Side-chain changes in a minibinder against a rust fungus HPt domain protein

The target is an HPt domain-containing protein from Puccinia graminis f. sp. tritici, the wheat stem rust fungus.

Target sequence, possibly one domain of the protein: MGDIIDLHLFAELVRLDEKDEQPFLDDRISNYFYPSVKCIYAMMDDLRSGDYHKLEQEAFELRSLASSLAVVRVAQLCSFIENKCRSGINERDHIEIDSTLRVMELANQFAQDWLDVSHSILKDYDASEWLLMKSDPATFTASWQTAESREQPTW

The binding site is mostly helical, with some loop residues, and mixes charged side chains with aliphatic and aromatic ones. The binder has 66 residues and meets the site mainly through two helices.

Starting design: PPVDENGFTRAEVEAQVAEAERRAAAALAAIFKRFALEFASFGERRGLKVDVPLVQEKLAQFEPYL

Predicted starting complex, target first:
Amino acid sequence: MGDIIDLHLFAELVRLDEKDEQPFLDDRISNYFYPSVKCIYAMMDDLRSGDYHKLEQEAFELRSLASSLAVVRVAQLCSFIENKCRSGINERDHIEIDSTLRVMELANQFAQDWLDVSHSILKDYDASEWLLMKSDPATFTASWQTAESREQPTW
Amino acid sequence: PPVDENGFTRAEVEAQVAEAERRAAAALAAIFKRFALEFASFGERRGLKVDVPLVQEKLAQFEPYL
């Protein structure tokens, strides 16, 4: 099972933000909260209506947004949905995607709660040291590199 | 009763998917709990001000999944 947030990637974002004369991370995190929830509910509606082209587009958009903040579990679940939309949707796929969207909503809630807690604390010290101490660098790198080729984590 | 290509009824597929969903939710909550507790411990060891009420609030809302 993969992480909800890729800690190594997130630590790199923090380093870039601290180094950059034009800080970006607060705005990027703030611009994640509402659009991510809106996108998940739009996907639920499009699944219900059978608009699989629109569902695929929304999954791609959320995957891009989630990846930009190292929210890797949401990005993985989006990739699963995109692949199903490309392959064609049967009755079992419909049931699986419906459940995947509920898991995604939960994973996204956990990610947002983590961003709230960690972001407020990380600004007071070098969070990169903590994140590197708590991760296996080889596993950390491999987790990111294999995210797109991974089997559906909920199946 | 009609079955799919794997020999499962719709009800059986729904049950399988629901169980997988429950396990995925519990796993996500466990990851968050471990991570939040470790992060708070790190902050305390470094003498940093940790917002304990905020961490407790986040953990409490996910207890049903654990």
């Amino acid at each position: 099972m993969g992480d909800i947030i890729d800690l190594h990637l997130f630590a790199e974002l923090v380093r870039l933000d601290e180094k950059d004369e034009q800080p970006f991370l607060d705005d990027r995190i703030s611009n994640y909260f509402y659009p991510s929830v809106k996108c998940i509910y739009a996907m639920m509606d499009d699944l219900r209506s059978g608009d699989y082209h629109k569902l695929e587009q929304e999954a791609f958009e959320l995957r891009s947004l989630a990846s930009s903040l190292a929210v890797v579990r949401v990005a993985q679940l989006c990739s699963f949905i995109e692949n199903k939309c490309r392959s064609g949707i049967n009755e079992r796929d419909h049931i699986e995607i419906d459940s995947t969207l509920r898991v995604m909503e939960l994973a996204n809630q956990f990610a947002q709660d983590w961003l709230d807690v960690s972001h407020s604390i990380l600004k007071d010290y070098d969070a990169s040291e903590w994140l590197l101490m708590k991760s296996d660098p080889a596993t950390f790198t491999a987790s990111w590199q294999t995210a797109e080729s991974r089997e559906q984590p909920t199946w | 009763p009609p079955v799919d290509e794997n020999g499962f009824t719709r009800a059986e597929v729904e049950a399988q998917v629901a169980e997988a969903e429950r396990r995925a939710a519990a796993a996500l909550a466990a990851i968050f709990k471990r991570f939040a507790l470790e992060f708070a411990s790190f902050g305390e060891r470094r003498g940093l001000k940790v917002d304990v009420p905020l961490v407790q609030e986040k953990l409490a809302q996910f207890e049903p999944y654990l």

All structures and binding outcomes described here are computational predictions, and none comes from an assay. The trials form a ranked series of variants, each made from the running best and compared with it, beginning with the starting design.

1. What does F35V/F62K do to the complex? The binder's Phe35, in helix 1, rests against target Leu7 and Trp114, while its Phe62, in helix 2, lies on target Gln109, Phe110 and Asp113. The pair is strongly disfavored by the calculation, and the variant cannot be placed reliably. Valine may be too short to reach the target, or a charged lysine may sit poorly beside Phe110, but the two effects cannot be separated.

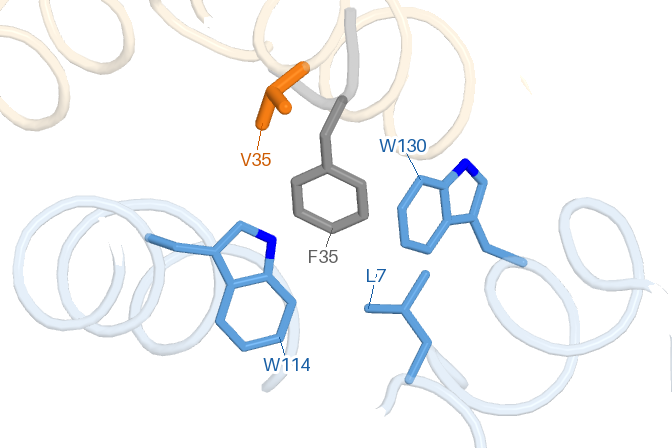
F35V is laid onto the earlier design's pose near target Leu7, Trp114 and Trp130, with the old side chain gray, the new one orange and target residues blue. These views use one predicted model apiece and draw its polar contacts as dashes; the text counts only contacts that most of the models share.

2. How does R10K/L28W fare? In helix 1, the binder's Arg10 forms a salt bridge with target Glu91 and touches Ile95, and its Leu28 sits among target Ile4, Arg73, Ala107 and Phe110. Predicted binding is greatly reduced, with no dependable model of the new contacts. Lysine keeps the positive charge, whereas tryptophan adds much bulk in an enclosed spot. Crowding is therefore a plausible cause, though neither mutation is tested alone.

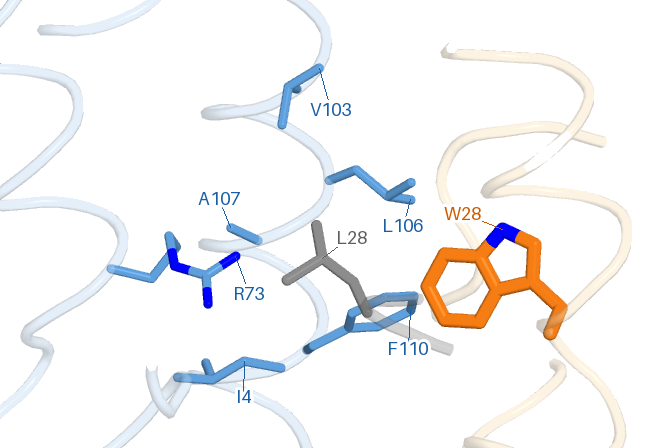
L28W is overlaid on the earlier pose among target Ile4, Arg73, Ala107 and Phe110.

3. Can methionine stand in for a ring in F32M? The binder's Phe32, in helix 1, lies against target Asp113 and Trp114. The mutation is predicted to destabilize the complex severely, and the binding geometry becomes uncertain. Both side chains are hydrophobic, which suggests that shape matters: a flat, rigid ring probably fits against the tryptophan better than a flexible chain.

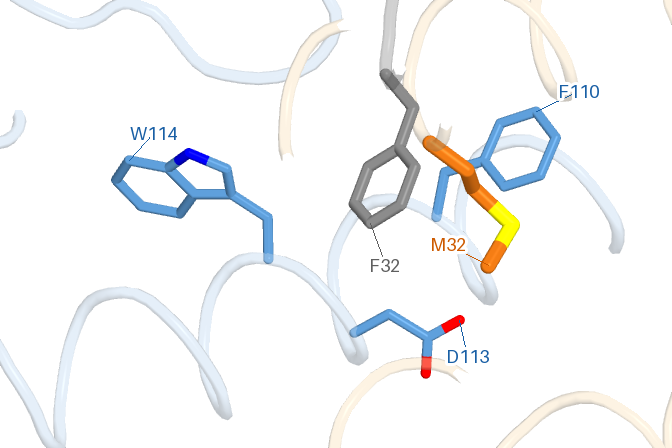
F32M appears on the earlier pose beside target Phe110, Asp113 and Trp114.

4. What comes of F35L/F62Q? It replaces the binder's Phe35, which touches target Leu7 and Trp114, and its Phe62, which touches target Gln109, Phe110 and Asp113. Predicted binding is reduced, and no trustworthy pose emerges. The loss is smaller than with F35V/F62K, perhaps because leucine reaches farther than valine or because glutamine carries no charge. Which position bears the cost remains unknown.

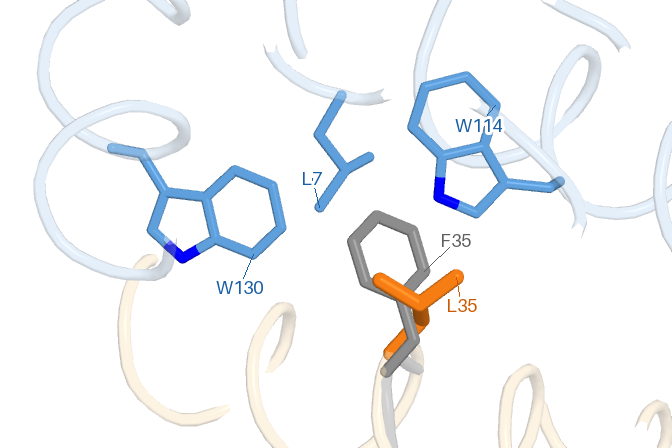
F35L is set on the earlier pose with target Leu7, Trp114 and Trp130.

5. What happens when A24Y enlarges a small side chain? The binder's Ala24, in helix 1, meets target Val103 with a single methyl group. Tyrosine is disfavored by the calculation, and its contacts cannot be assigned with confidence. Where alanine already reaches the target, the two backbones are close, and there is probably too little room for a phenol ring.

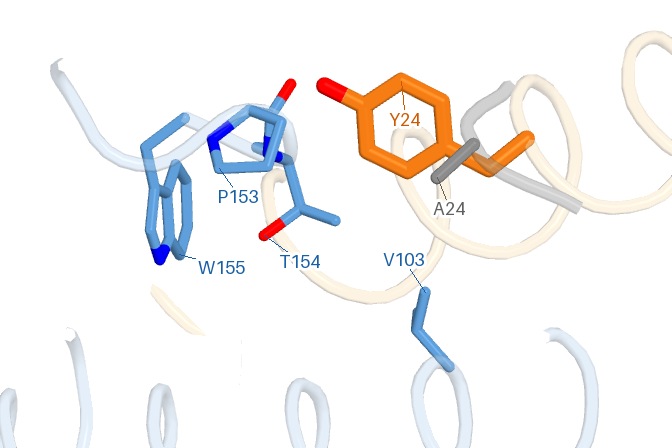
A24Y is laid onto the earlier pose near target Val103, Pro153, Thr154 and Trp155.

6. How does the complex respond to A27F? The binder's Ala27, in helix 1, makes no consistent contact with the target. Predicted binding falls sharply, and the variant has no well-defined placement. The contacts do not explain this, although the ring might obstruct the nearby N-terminus of the target.

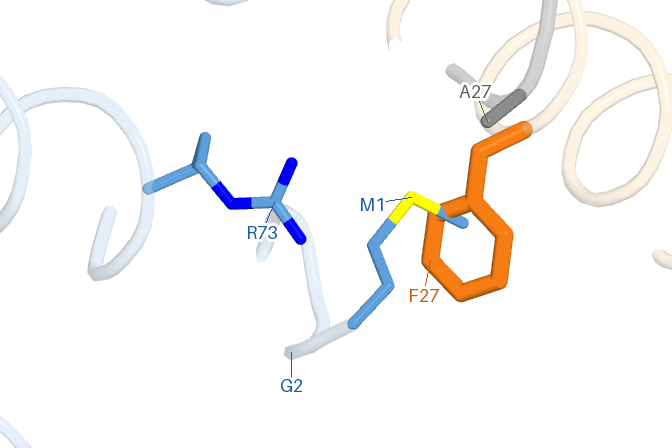
A27F is overlaid on the earlier pose with target Met1, Gly2 and Arg73.

7. What is the effect of Y65E, near the binder's C-terminus? Its Tyr65, in helix 2, leans on target Leu106. The mutation is predicted to destabilize the complex, so the starting design remains the running best. There is no reliable structure to inspect, but a carboxylate is likely a poor substitute for a ring covering a nonpolar side chain.

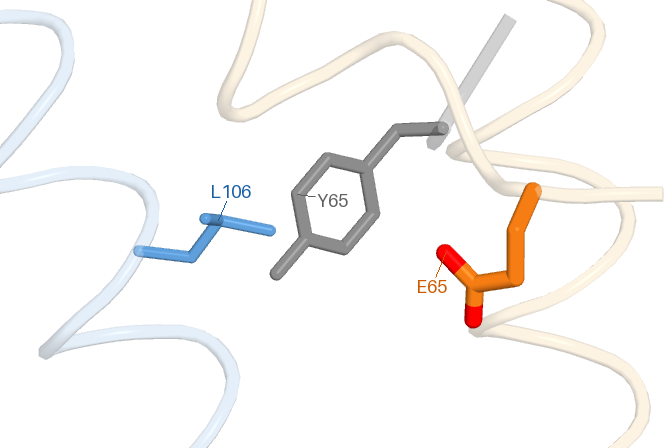
Y65E is shown on the earlier pose next to target Leu106.

8. What does the longer side chain of A25M do? The binder's Ala25, in helix 1, only grazes target Leu106 and Phe110. Predicted binding is improved, and A25M is carried forward in the running best. Met25 lies against target Arg102, Val103 and Leu106, while binder Glu21 loses its contact with target Val103 and binder Phe35 loses target Leu7. The unbranched, flexible methionine probably fills space that alanine leaves open, burying enough nonpolar surface to outweigh those losses.

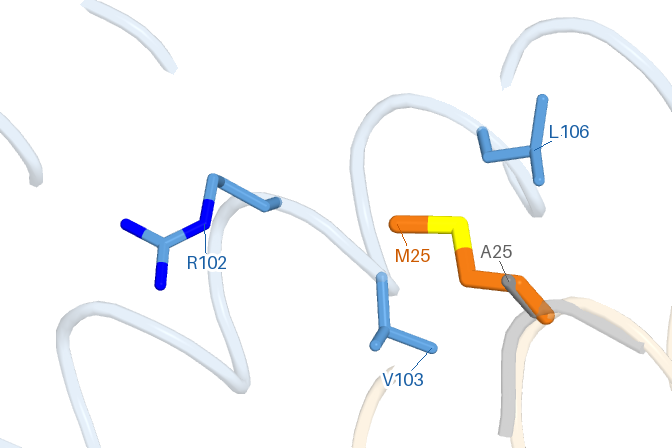
A25M is shown with target Arg102, Val103 and Leu106, the old binder laid onto the new pose.

9. Where does A24G/E38K rank? In helix 1, binder Ala24 touches target Val103, and binder Glu38 just brushes target Met133. The pair is heavily disfavored by the calculation and yields no credible pose. Glycine removes the contacting methyl group and tends to loosen helices, while lysine reverses a charge near target Lys134. Either or both could account for the result.

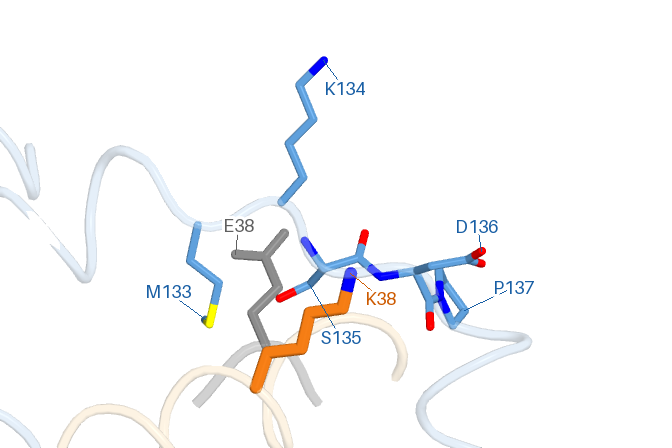
E38K is placed on the earlier pose beside target Met133 through Pro137.

10. How does L28F compare with the running best? The binder's Leu28 is now surrounded by target Ile4, Arg73, Leu106, Ala107 and Phe110. Predicted binding is reduced. The pose shifts, and Phe28 keeps Ile4, Arg73 and Ala107 and adds Val103, but gives up Leu106 and Phe110. Binder Ile31 also loses target Ile4. New contacts form from binder Glu21 to target Val103 and binder Leu37 to target Trp155, and binder Arg45 hydrogen-bonds to the backbone of target Ser143, but these seem not to compensate. Together with the tryptophan variant, this suggests a pocket better shaped for leucine than for a ring.

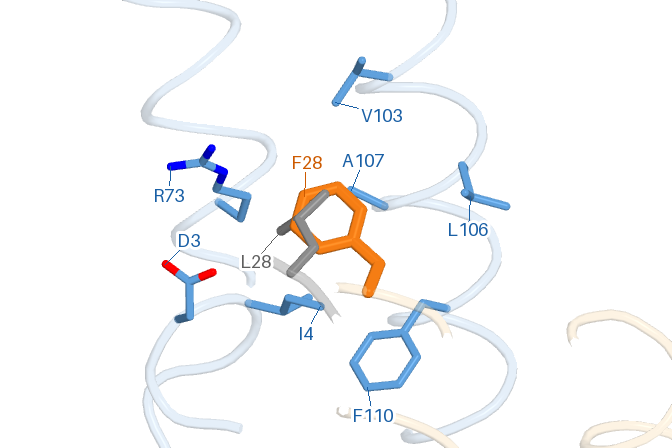
L28F is shown among target Ile4, Arg73, Val103, Leu106, Ala107 and Phe110.

11. What follows when F35R/F39L replaces two rings in helix 1? In the running best, binder Phe35 touches target Asp3 and Trp114, and binder Phe39 touches target Trp114, Ser118, Ile121 and Trp130. The pair is predicted to stabilize the complex, and both mutations join A25M. In a shifted pose, Arg35 forms a salt bridge with Asp3 and lies along target Leu7, while Leu39 retains Ser118, Ile121 and Trp130. Binder Lys58 also gains target Val117. Arginine plausibly suits this mixed patch, offering a charged tip to the acid and a hydrocarbon stem to the leucine, but the credit belongs to the pair.

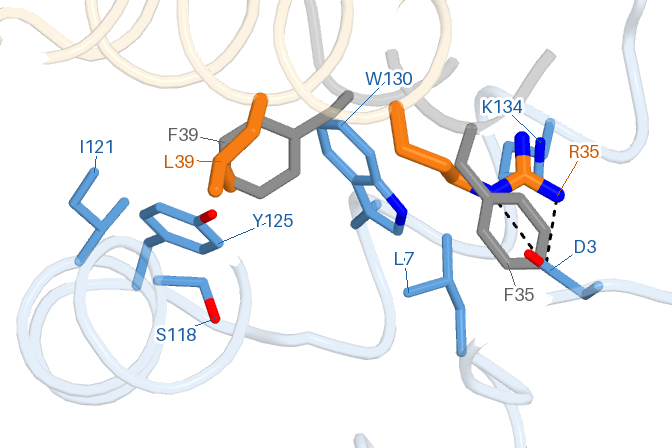
F35R/F39L is shown with target Asp3, Leu7, Ser118, Ile121 and Trp130.

12. What does an amide do at position 13, in V13Q? The binder's Val13, early in helix 1, nestles against target Arg92 and Ile95. Predicted binding is much reduced, and the arrangement of the chains is left unresolved. Valine probably fits the isoleucine and the nonpolar stem of the arginine, where a longer, polar glutamine would be awkward to bury.

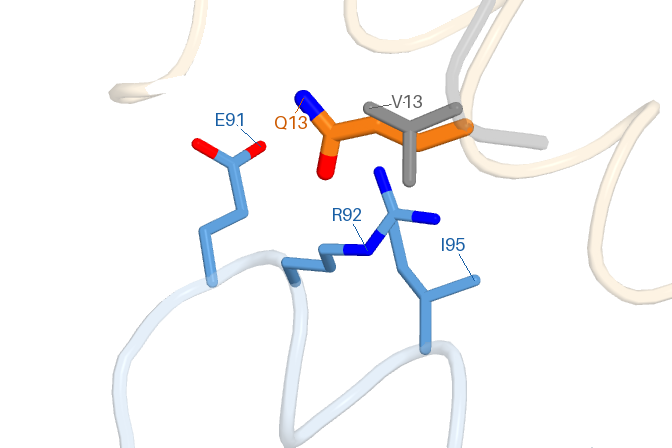
V13Q is overlaid on the earlier pose near target Glu91, Arg92 and Ile95.

13. How is the charge reversal R10E received? The binder's Arg10 pairs with target Glu91 and rests on Ile95. The mutation is predicted to destabilize the complex greatly, leaving no pose that can be trusted. The likely reason is that a salt bridge gives way to repulsion between two acids.

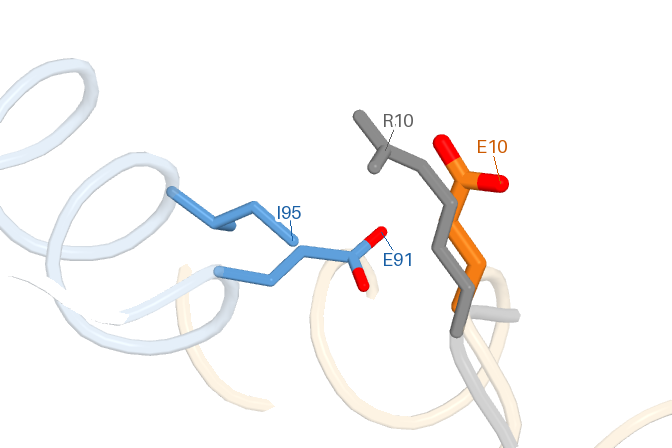
R10E appears on the earlier pose with target Glu91 and Ile95.

14. What does E38M change? In the current running best, the binder's Glu38 forms a salt bridge with target Lys134. Methionine is disfavored by the calculation. It reaches target Met133, Pro137 and Phe140, but the salt bridge is gone, binder Phe32 loses target Trp114, and binder Lys58 loses target Val117. The added nonpolar contact apparently does not repay these losses. A preference for an acid here would also fit the variant containing E38K.

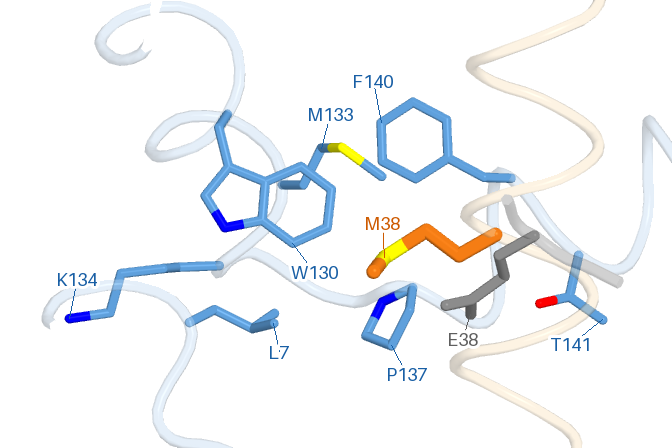
E38M is shown with target Met133, Lys134, Pro137 and Phe140.

15. What results from F62T? The binder's Phe62, in helix 2, now touches only target Phe110. Predicted binding is greatly improved, and F62T enters the running best. Thr62 keeps the contact with Phe110. Farther away, binder Leu37 meets target Pro153, and binder Ala40 and Glu44 engage target Trp155, the latter through a hydrogen bond. The local contacts do not explain so large a gain. A compact side chain may let the binder settle against the target's C-terminal loop. The earlier lysine and glutamine variants are not direct comparisons, since each also changes position 35 in a different background.

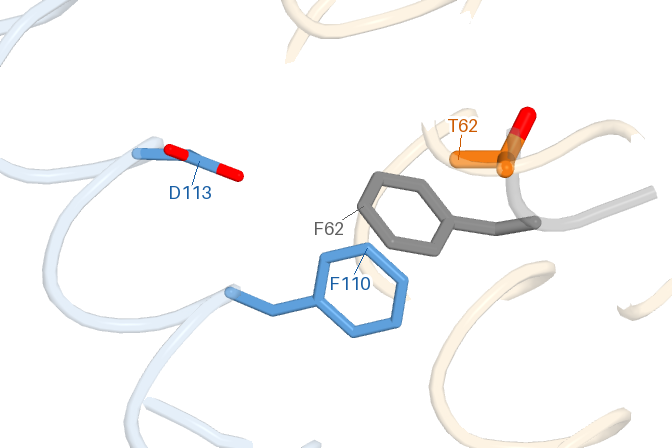
F62T is shown beside target Phe110 and Asp113.

16. How does V50W play out in the loop between the binder's helices? Its Val50 touches target Ile121. The mutation is predicted to destabilize the complex. Trp50 still touches only Ile121, and the pose moves. Binder Ser41, Phe42 and Arg46 gain target Phe140, Trp130 and Tyr125, respectively, while binder Ala29, Leu37 and Glu38 lose target Phe110, Pro153 and Trp144. The larger ring seems to push the binder into a less suitable position without finding a new partner of its own.

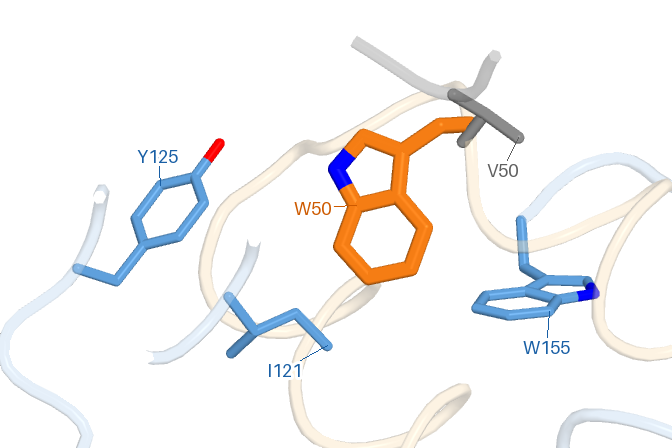
V50W is shown with target Ile121, Tyr125 and Trp155.

17. What does the added hydroxyl of A29S do? The binder's Ala29, in helix 1, sits against target Phe110. Serine is strongly disfavored by the calculation, and no reliable geometry is obtained. A hydroxyl may be costly to bury against the ring, and serine also supports a helix less well than alanine.

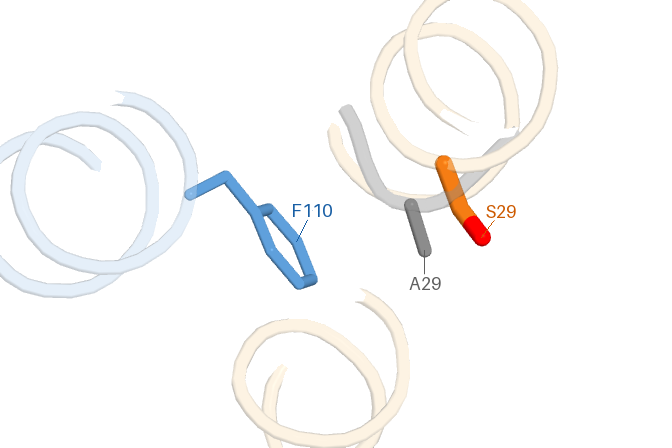
A29S is laid onto the earlier pose next to target Phe110.

The best design overall is that of trial 15, carrying A25M/F35R/F39L/F62T. Its predicted binding is greatly improved over the starting design, and its interface is modelled with confidence.

Final design: PPVDENGFTRAEVEAQVAEAERRAMAALAAIFKRRALELASFGERRGLKVDVPLVQEKLAQTEPYL

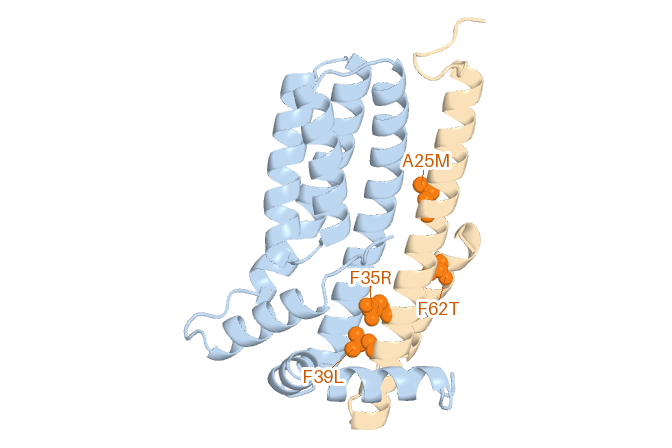
The whole final complex shows the target in pale blue and the binder in pale orange, with side chains that differ from the start as orange spheres.

The predictions favor a binder whose first helix matches the target's charges and fits its nonpolar surface closely. They favor arginine at binder position 10, opposite target Glu91, and glutamate at 38. Arginine at 35, facing target Asp3, is favored in combination with leucine at 39. The nonpolar contacts call for particular sizes: valine at 13 against target Ile95, alanines at 24 and 29 against target Val103 and Phe110, methionine at 25 reaching target Leu106, leucine in the pocket at 28, and phenylalanine at 32 against target Trp114. On helix 2, they favor a compact threonine at 62 and tyrosine over glutamate at 65.

The predictions argue against rings at binder positions 24, 27, 28 and 50, polar replacements at 13 and 29, and an acid at 10. Extra hydrophobic bulk is favored only where there appears to be a gap for it, as at position 25.